The target is a PE family protein from Chloroflexota.

Target sequence: MGRIYQVDYDQAFALCAEMERVLGEMEEQTAVLGRSIGPLEPRWVPHGAAARAYGETLIQHLRKCVQENRAAVIALRQALNNLKALEEEQARRMRSRRAH

Starting binder: SKEQEAMIQELMGEKGKAMKKAVAKARGEDDEDETDEEKKEKLKKLKKQLKEAEAEAEAEGGKNVIINLIILLIKLAILFIKIILL

Here is the predicted structure of the unmutated complex.
């Protein structure tokens, strides 16, 4: 039961890496969307200023979302590294610990 | 379309909540009330949504940027919940 509580760091870091891959793809698709809204693609660009502003707001939110999620993955990696380091330090102290 | 944009906004909100909880859990700041069963149910629902979105993307040849973004947002939400469940 105690071993069940131990974090599988390899799996956790693999999930972080997959998140980074997905975020890279999101950034690419957001850039494609931005080019579709730009003046070089008139079929896509809405005729009204309000419709163009709406599309630009969505792109801005998507870019911010990607930035925030990348920061979250960095925070997750840091937290996992800190937790791993604490567990290793605790293990060293238990090996060295004396009743005295 | 407006329905697709609303779906994207909703997915960003769900993912943002899952993101904050995953970071808090990793820092040892567990403030989550949700049970593991509730998290697994959310995961099951998201996996169903992913399968439906992937089928729609395949039917359109994989070139619909909005559908691709929806798929990627669902994948992120799934990944954050998986981290929380570790």
């Amino acid at each position: 039961m105690g071993r069940i509580y131990q974090v599988d760091y390899d799996q956790a870091f693999a999930l972080c890496a997959e998140m980074e891959r997905v975020l890279g793809e999101m950034e690419e698709q957001t850039a494609v969307l931005g080019r579709s809204i730009g003046p070089l693609e008139p079929r896509w660009v809405p005729h009204g200023a309000a419709a163009r502003a709406y599309g630009e707001t969505l792109i801005q939110h998507l870019r911010k979302c990607v930035q925030e999620n990348r920061a979250a993955v960095i925070a997750l990696r840091q937290a996992l590294n800190n937790l791993k380091a604490l567990e290793e330090e605790q293990a060293r102290r238990m090996r060295s610990r004396r009743a005295h | 379309s407006k329905e697709q944009e609303a779906m994207i906004q909703e997915l960003m909100g769900e993912k943002g909540k899952a993101m904050k909880k995953a970071v808090a859990k990793a820092r040892g700041e567990d403030d989550e009330d949700e049970t593991d069963e509730e998290k697994k149910e959310k995961l099951k629902k998201l996996k169903k949504q992913l399968k439906e979105a992937e089928a729609e993307a395949e039917a359109e040849g994989g070139k619909n940027v909005i559908i691709n973004l929806i798929i990627l947002l669902i994948k992120l939400a799934i990944l954050f919940i998986k981290i929380i469940l570790l």

All structures and binding changes described here are computed predictions, not measurements.

With the starting binder as the reference, what does I66D+N68K do, given that I66 touches target L33 and N68 hydrogen-bonds to target Q29? It is predicted to be strongly deleterious. The mutant cannot be placed reliably on the target, perhaps because a charge beside leucine is costly, though either mutation could be responsible.

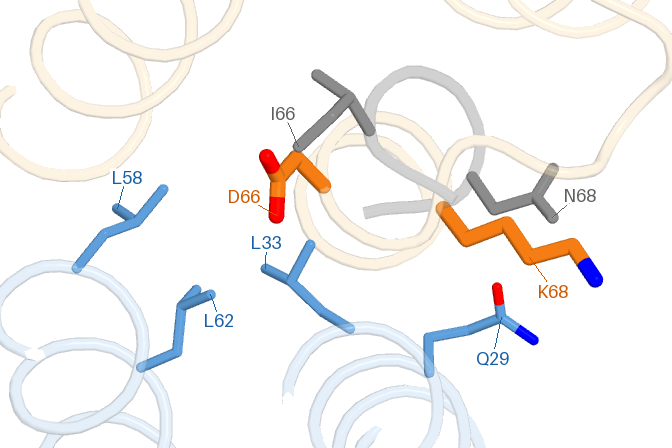
I66D+N68K overlaid on the reference pose near target Q29 and L33, with old side chains gray, new ones orange and target residues blue. These views use one predicted model apiece and draw its polar contacts as dashes; the text counts only contacts that most of the models share.

Binder L72 lies against target V22, E25 and M26, K75 against target V22 near the like-charged R21, and F80 against target M19, A72 and L76. How does L72N+K75F+F80M fare? The prediction is strongly deleterious, with no dependable binding geometry. Putting polar asparagine on a largely nonpolar patch may outweigh any relief of charge repulsion.

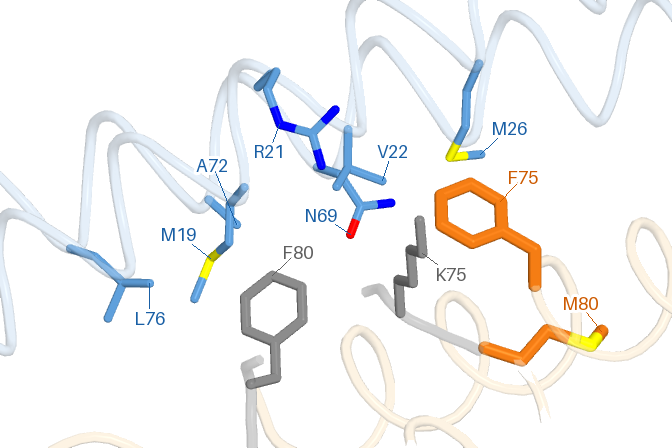
F80M and K75F overlaid on the reference pose near target M19, R21, V22 and L76.

What about Q9E+I83F, where Q9 grazes target L58 and H61, and I83 meets target A12, L15 and M19? This mutant is predicted to be beneficial and becomes the reference. E9 hydrogen-bonds to target H61, while F83 spans target A12, L15, L76 and L80. The new bond, the ring's longer reach or both may help.

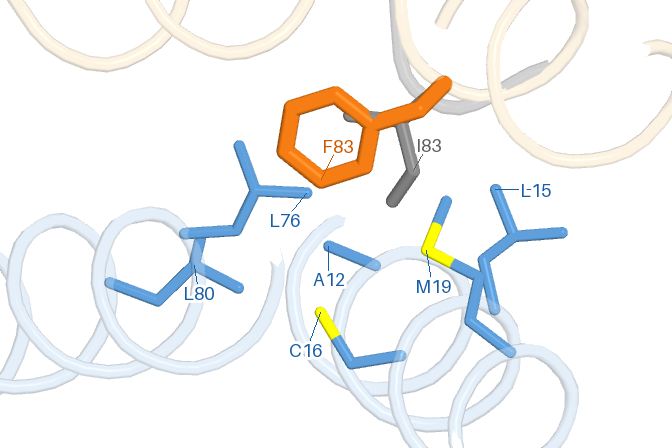
I83F among target A12, L15, L76 and L80.

Binder I66 touches target L33, and F80 now meets target M19, N69 and L76. What follows from I66L+F80I? It is predicted to be beneficial, and both mutations are carried forward. L66 keeps target L33, while I80 only brushes target M19. Binder I8 gains target L62 and E9 settles against target L58 and H61, although K15 loses its hydrogen bond to target N69. Removing the ring may let the helices seat differently.

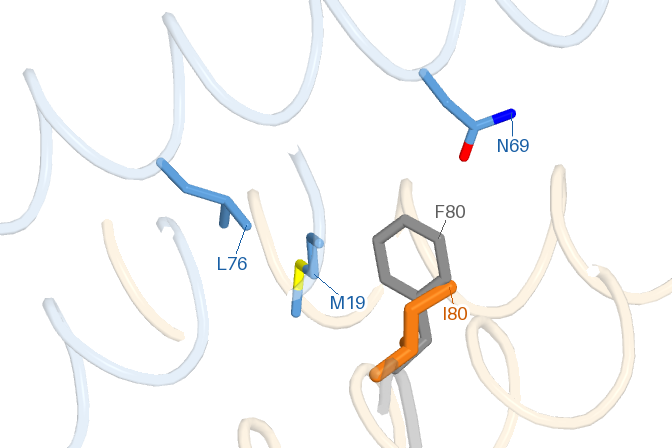
F80I beside target M19, N69 and L76.

Does V65I+N68A change anything, when V65 touches target Q29, V32 and L33, and N68 hydrogen-bonds to that Q29? It is predicted to be neutral, so the reference stays. I65 retains target V32 and L33, and A68 touches target Q29 without the bond, which suggests that the bond is dispensable.

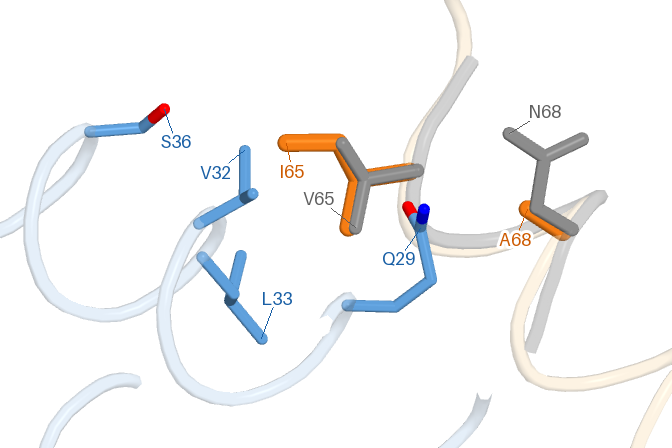
V65I+N68A beside target Q29, V32 and L33.

Binder M12 rests on target H61, L62 and C65, binder M19 on target N69 and A72, and L86 on target Q11, A12 and L15. Where does M12V+M19F+L86H land? It is predicted to be deleterious. H86 hydrogen-bonds to the backbone of target D8 but leaves L15, V12 only skims target H61, and F19 loses target A72. The lost nonpolar packing probably costs more than the bond returns.

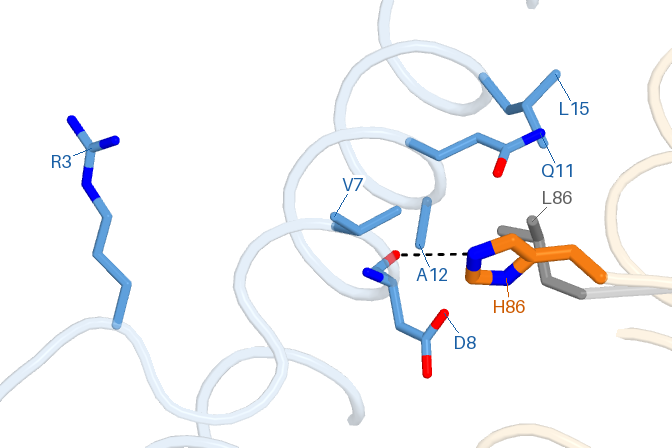
L86H near target D8, Q11, A12 and L15.

What should we expect of E5L+I8Y, given that E5 hydrogen-bonds to target Y54 and touches L58, while I8 meets target L62? This pair is predicted to be strongly deleterious. L5 touches target Y54 without bonding, Y8 lies against target L58 and L62, and binder E9 loses its hold on target L58 and H61. The bulky tyrosine may displace its neighbour.

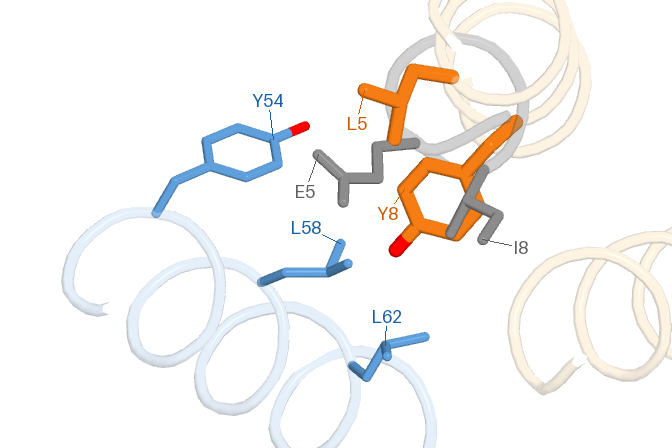
E5L+I8Y facing target Y54, L58 and L62.

And E5Q+L73M, which changes that same glutamate along with a leucine touching target M26? The predicted effect is deleterious. Both new residues keep their neighbours, but Q5 lacks the bond to target Y54, and binder L69 trades target L62 for M26. Either the missing bond or the altered packing could account for it.

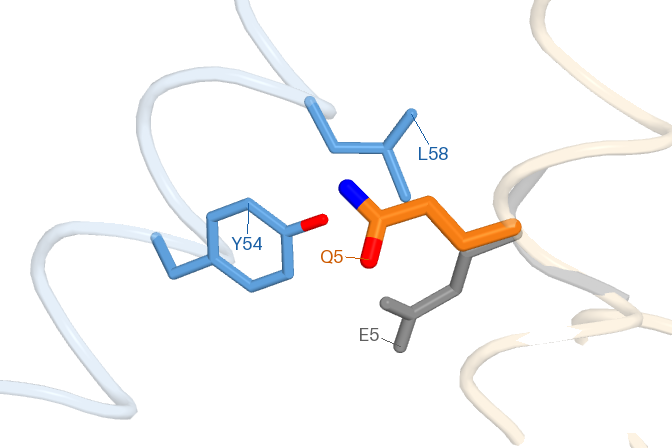
E5Q beside target Y54 and L58.

Binder E9 touches target L58 and bonds to H61, while F83 covers target A12, L15, M19, L76 and L80. How does E9N+F83V compare? It is predicted to be deleterious. N9 hardly reaches its partners and V83 keeps only target L15 and L76, so these side chains may be too short.

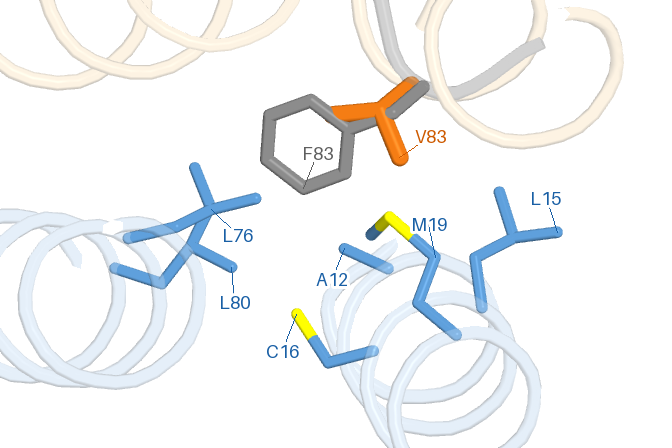
F83V among target A12, L15, M19, L76 and L80.

What happens with I80Q+F83I, which replaces the same ring and an isoleucine that just brushes target M19? It is predicted to be neutral and is not retained. Q80 hydrogen-bonds to target N69, and I83 keeps target L15 and L76. The binder also shifts, making new contacts with target L40, A51 and Y54 that may offset its losses.

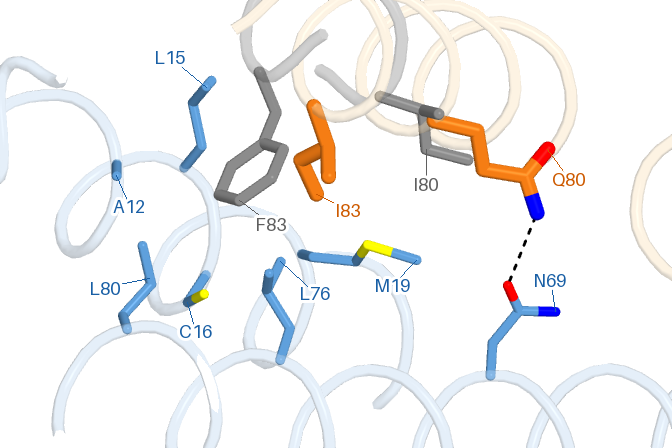
I80Q+F83I near target L15, M19, N69 and L76.

Binder L72 lies on target V22, E25 and M26, and I80 has little contact. Does L72F+I80V matter? The prediction is neutral, leaving the reference unchanged. F72 adds target Q29, and V80 still only grazes target M19. Position 72 seems to have room for a ring without needing one.

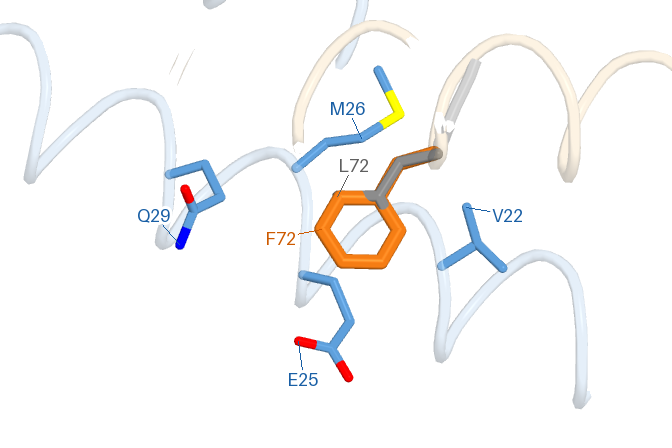
L72F against target V22, E25, M26 and Q29.

How about A22M+L73I, where binder A22 scarcely reaches target L76 and L73 touches target M26? It is predicted to be deleterious. M22 reaches target M19 and L76, and I73 keeps target M26, but binder V23 loses target L76 and I8 loses target L62. The methionine may crowd existing contacts, or branched isoleucine may fit less well.

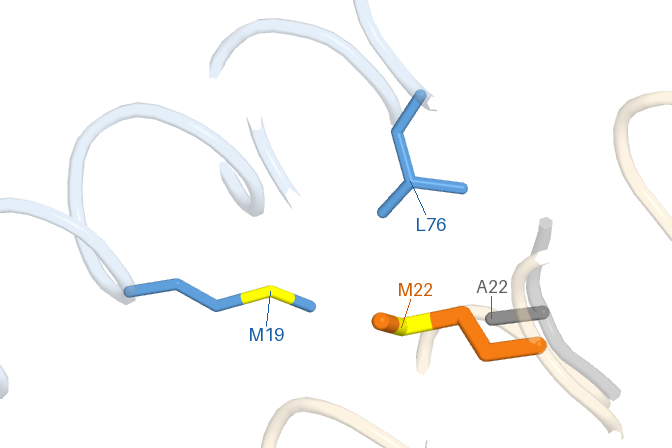
A22M beside target M19 and L76.

Binder K39 has no stable contact with the target, whereas F83 sits in the nonpolar patch around target L15 and L80. What does K39D+F83L do? This mutant is predicted to be deleterious. D39 likewise makes no lasting contact, L83 misses target M19 and L80, and binder L86 loses target L15. Poorer fit at 83 is the likelier cause, though a charge effect remains possible.

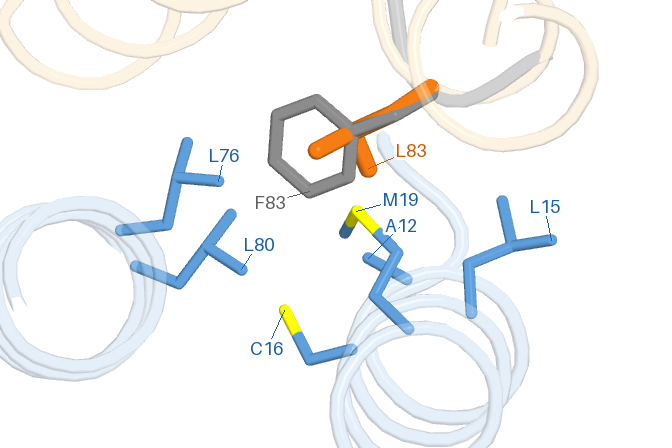
F83L among target A12, L15, M19, L76 and L80.

What of E9Q+F83M, which replaces that ring and the glutamate bonded to target H61? It is predicted to be deleterious. Q9 keeps the bond but packs less against the histidine, and M83 retains all the ring's partners except target L80. Such modest contact changes explain the result only partly.

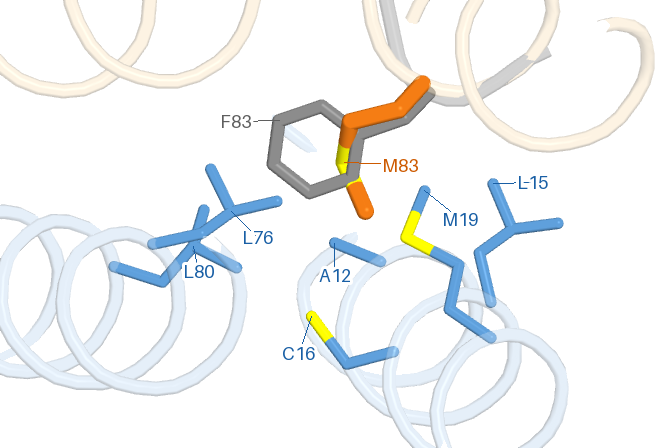
F83M among target A12, L15, M19, L76 and L80.

Binder E9 engages target L58 and H61, K15 has no regular partner, and L66 touches target L33. How does E9Y+K15V+L66Y turn out? It is predicted to be beneficial and becomes the reference. Y9 preserves both contacts and the hydrogen bond, V15 grazes target N69, and Y66 bridges target L33 and L58. Binder F83 gains target C16 and I80 closes on target M19, while E5 leaves target Y54 and I8 leaves L62. Aromatic packing around target L58 may help, but no mutation is tested alone.

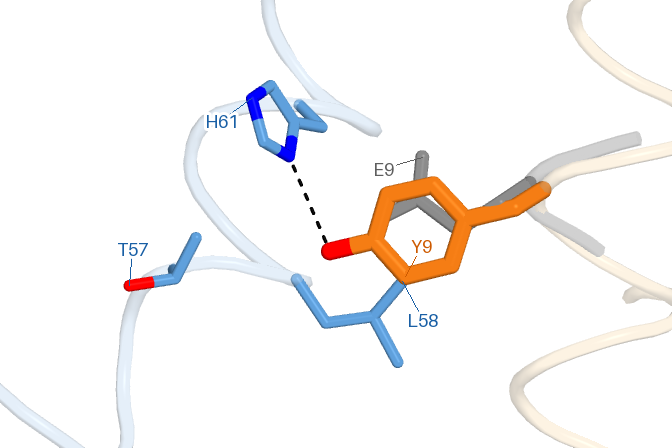
E9Y beside target T57, L58 and H61.

What does L69I+F83I bring, with L69 touching target Q29 and L62, and F83 filling its patch out to target C16 and L80? It is predicted to be neutral, and the reference stands. I69 keeps the same partners, while I83 gives up target C16 and L80. The contacts do not explain why isoleucine is tolerated here when the leucine and methionine mutants fall behind.

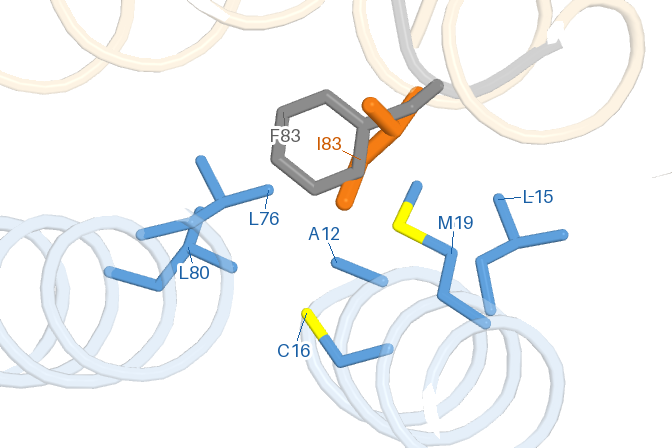
F83I among target A12, L15, C16, M19, L76 and L80.

The best design overall carries Q9Y+K15V+I66Y+F80I+I83F relative to the start. It is predicted to bind far better, with a confidently modelled interface.

Its sequence: SKEQEAMIYELMGEVGKAMKKAVAKARGEDDEDETDEEKKEKLKKLKKQLKEAEAEAEAEGGKNVYINLIILLIKLAILIIKFILL

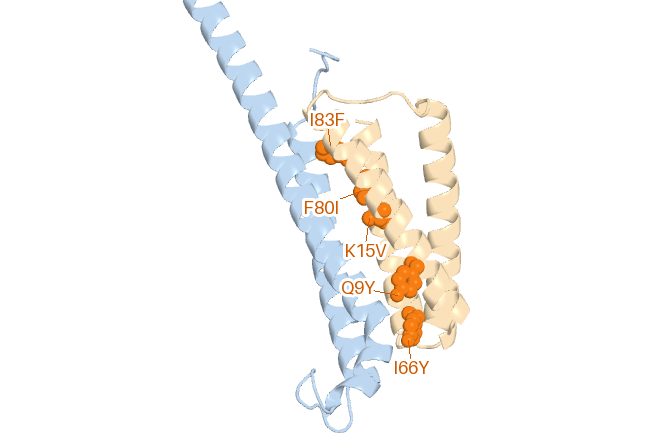
The final complex, with the target pale blue, the binder pale orange and side chains that differ from the start as orange spheres.

So what does this target want from a binder? The predictions favor a largely nonpolar face built from two helices. On the binder's third helix, V65, Y66, L69, L72, L73, L76 and L79 follow the target from L33 back to M19. Beyond them, F83 and L86 cover the patch around target A12 and L15. Phenylalanine suits 83 and isoleucine can be tolerated, whereas mutants with valine, leucine or methionine there fare worse. Position 80 needs no ring, and 68 appears not to need its hydrogen bond.

On the binder's first helix, the predictions favor methionines at 12 and 19, and a residue at 9, such as tyrosine or glutamate, that both packs against and hydrogen-bonds to target H61. They argue against charges at 66 and 68, a small polar residue at 72, added bulk at 8 or 22, and replacing E5 or L73, although each of these cautions rests on mutations made in combination.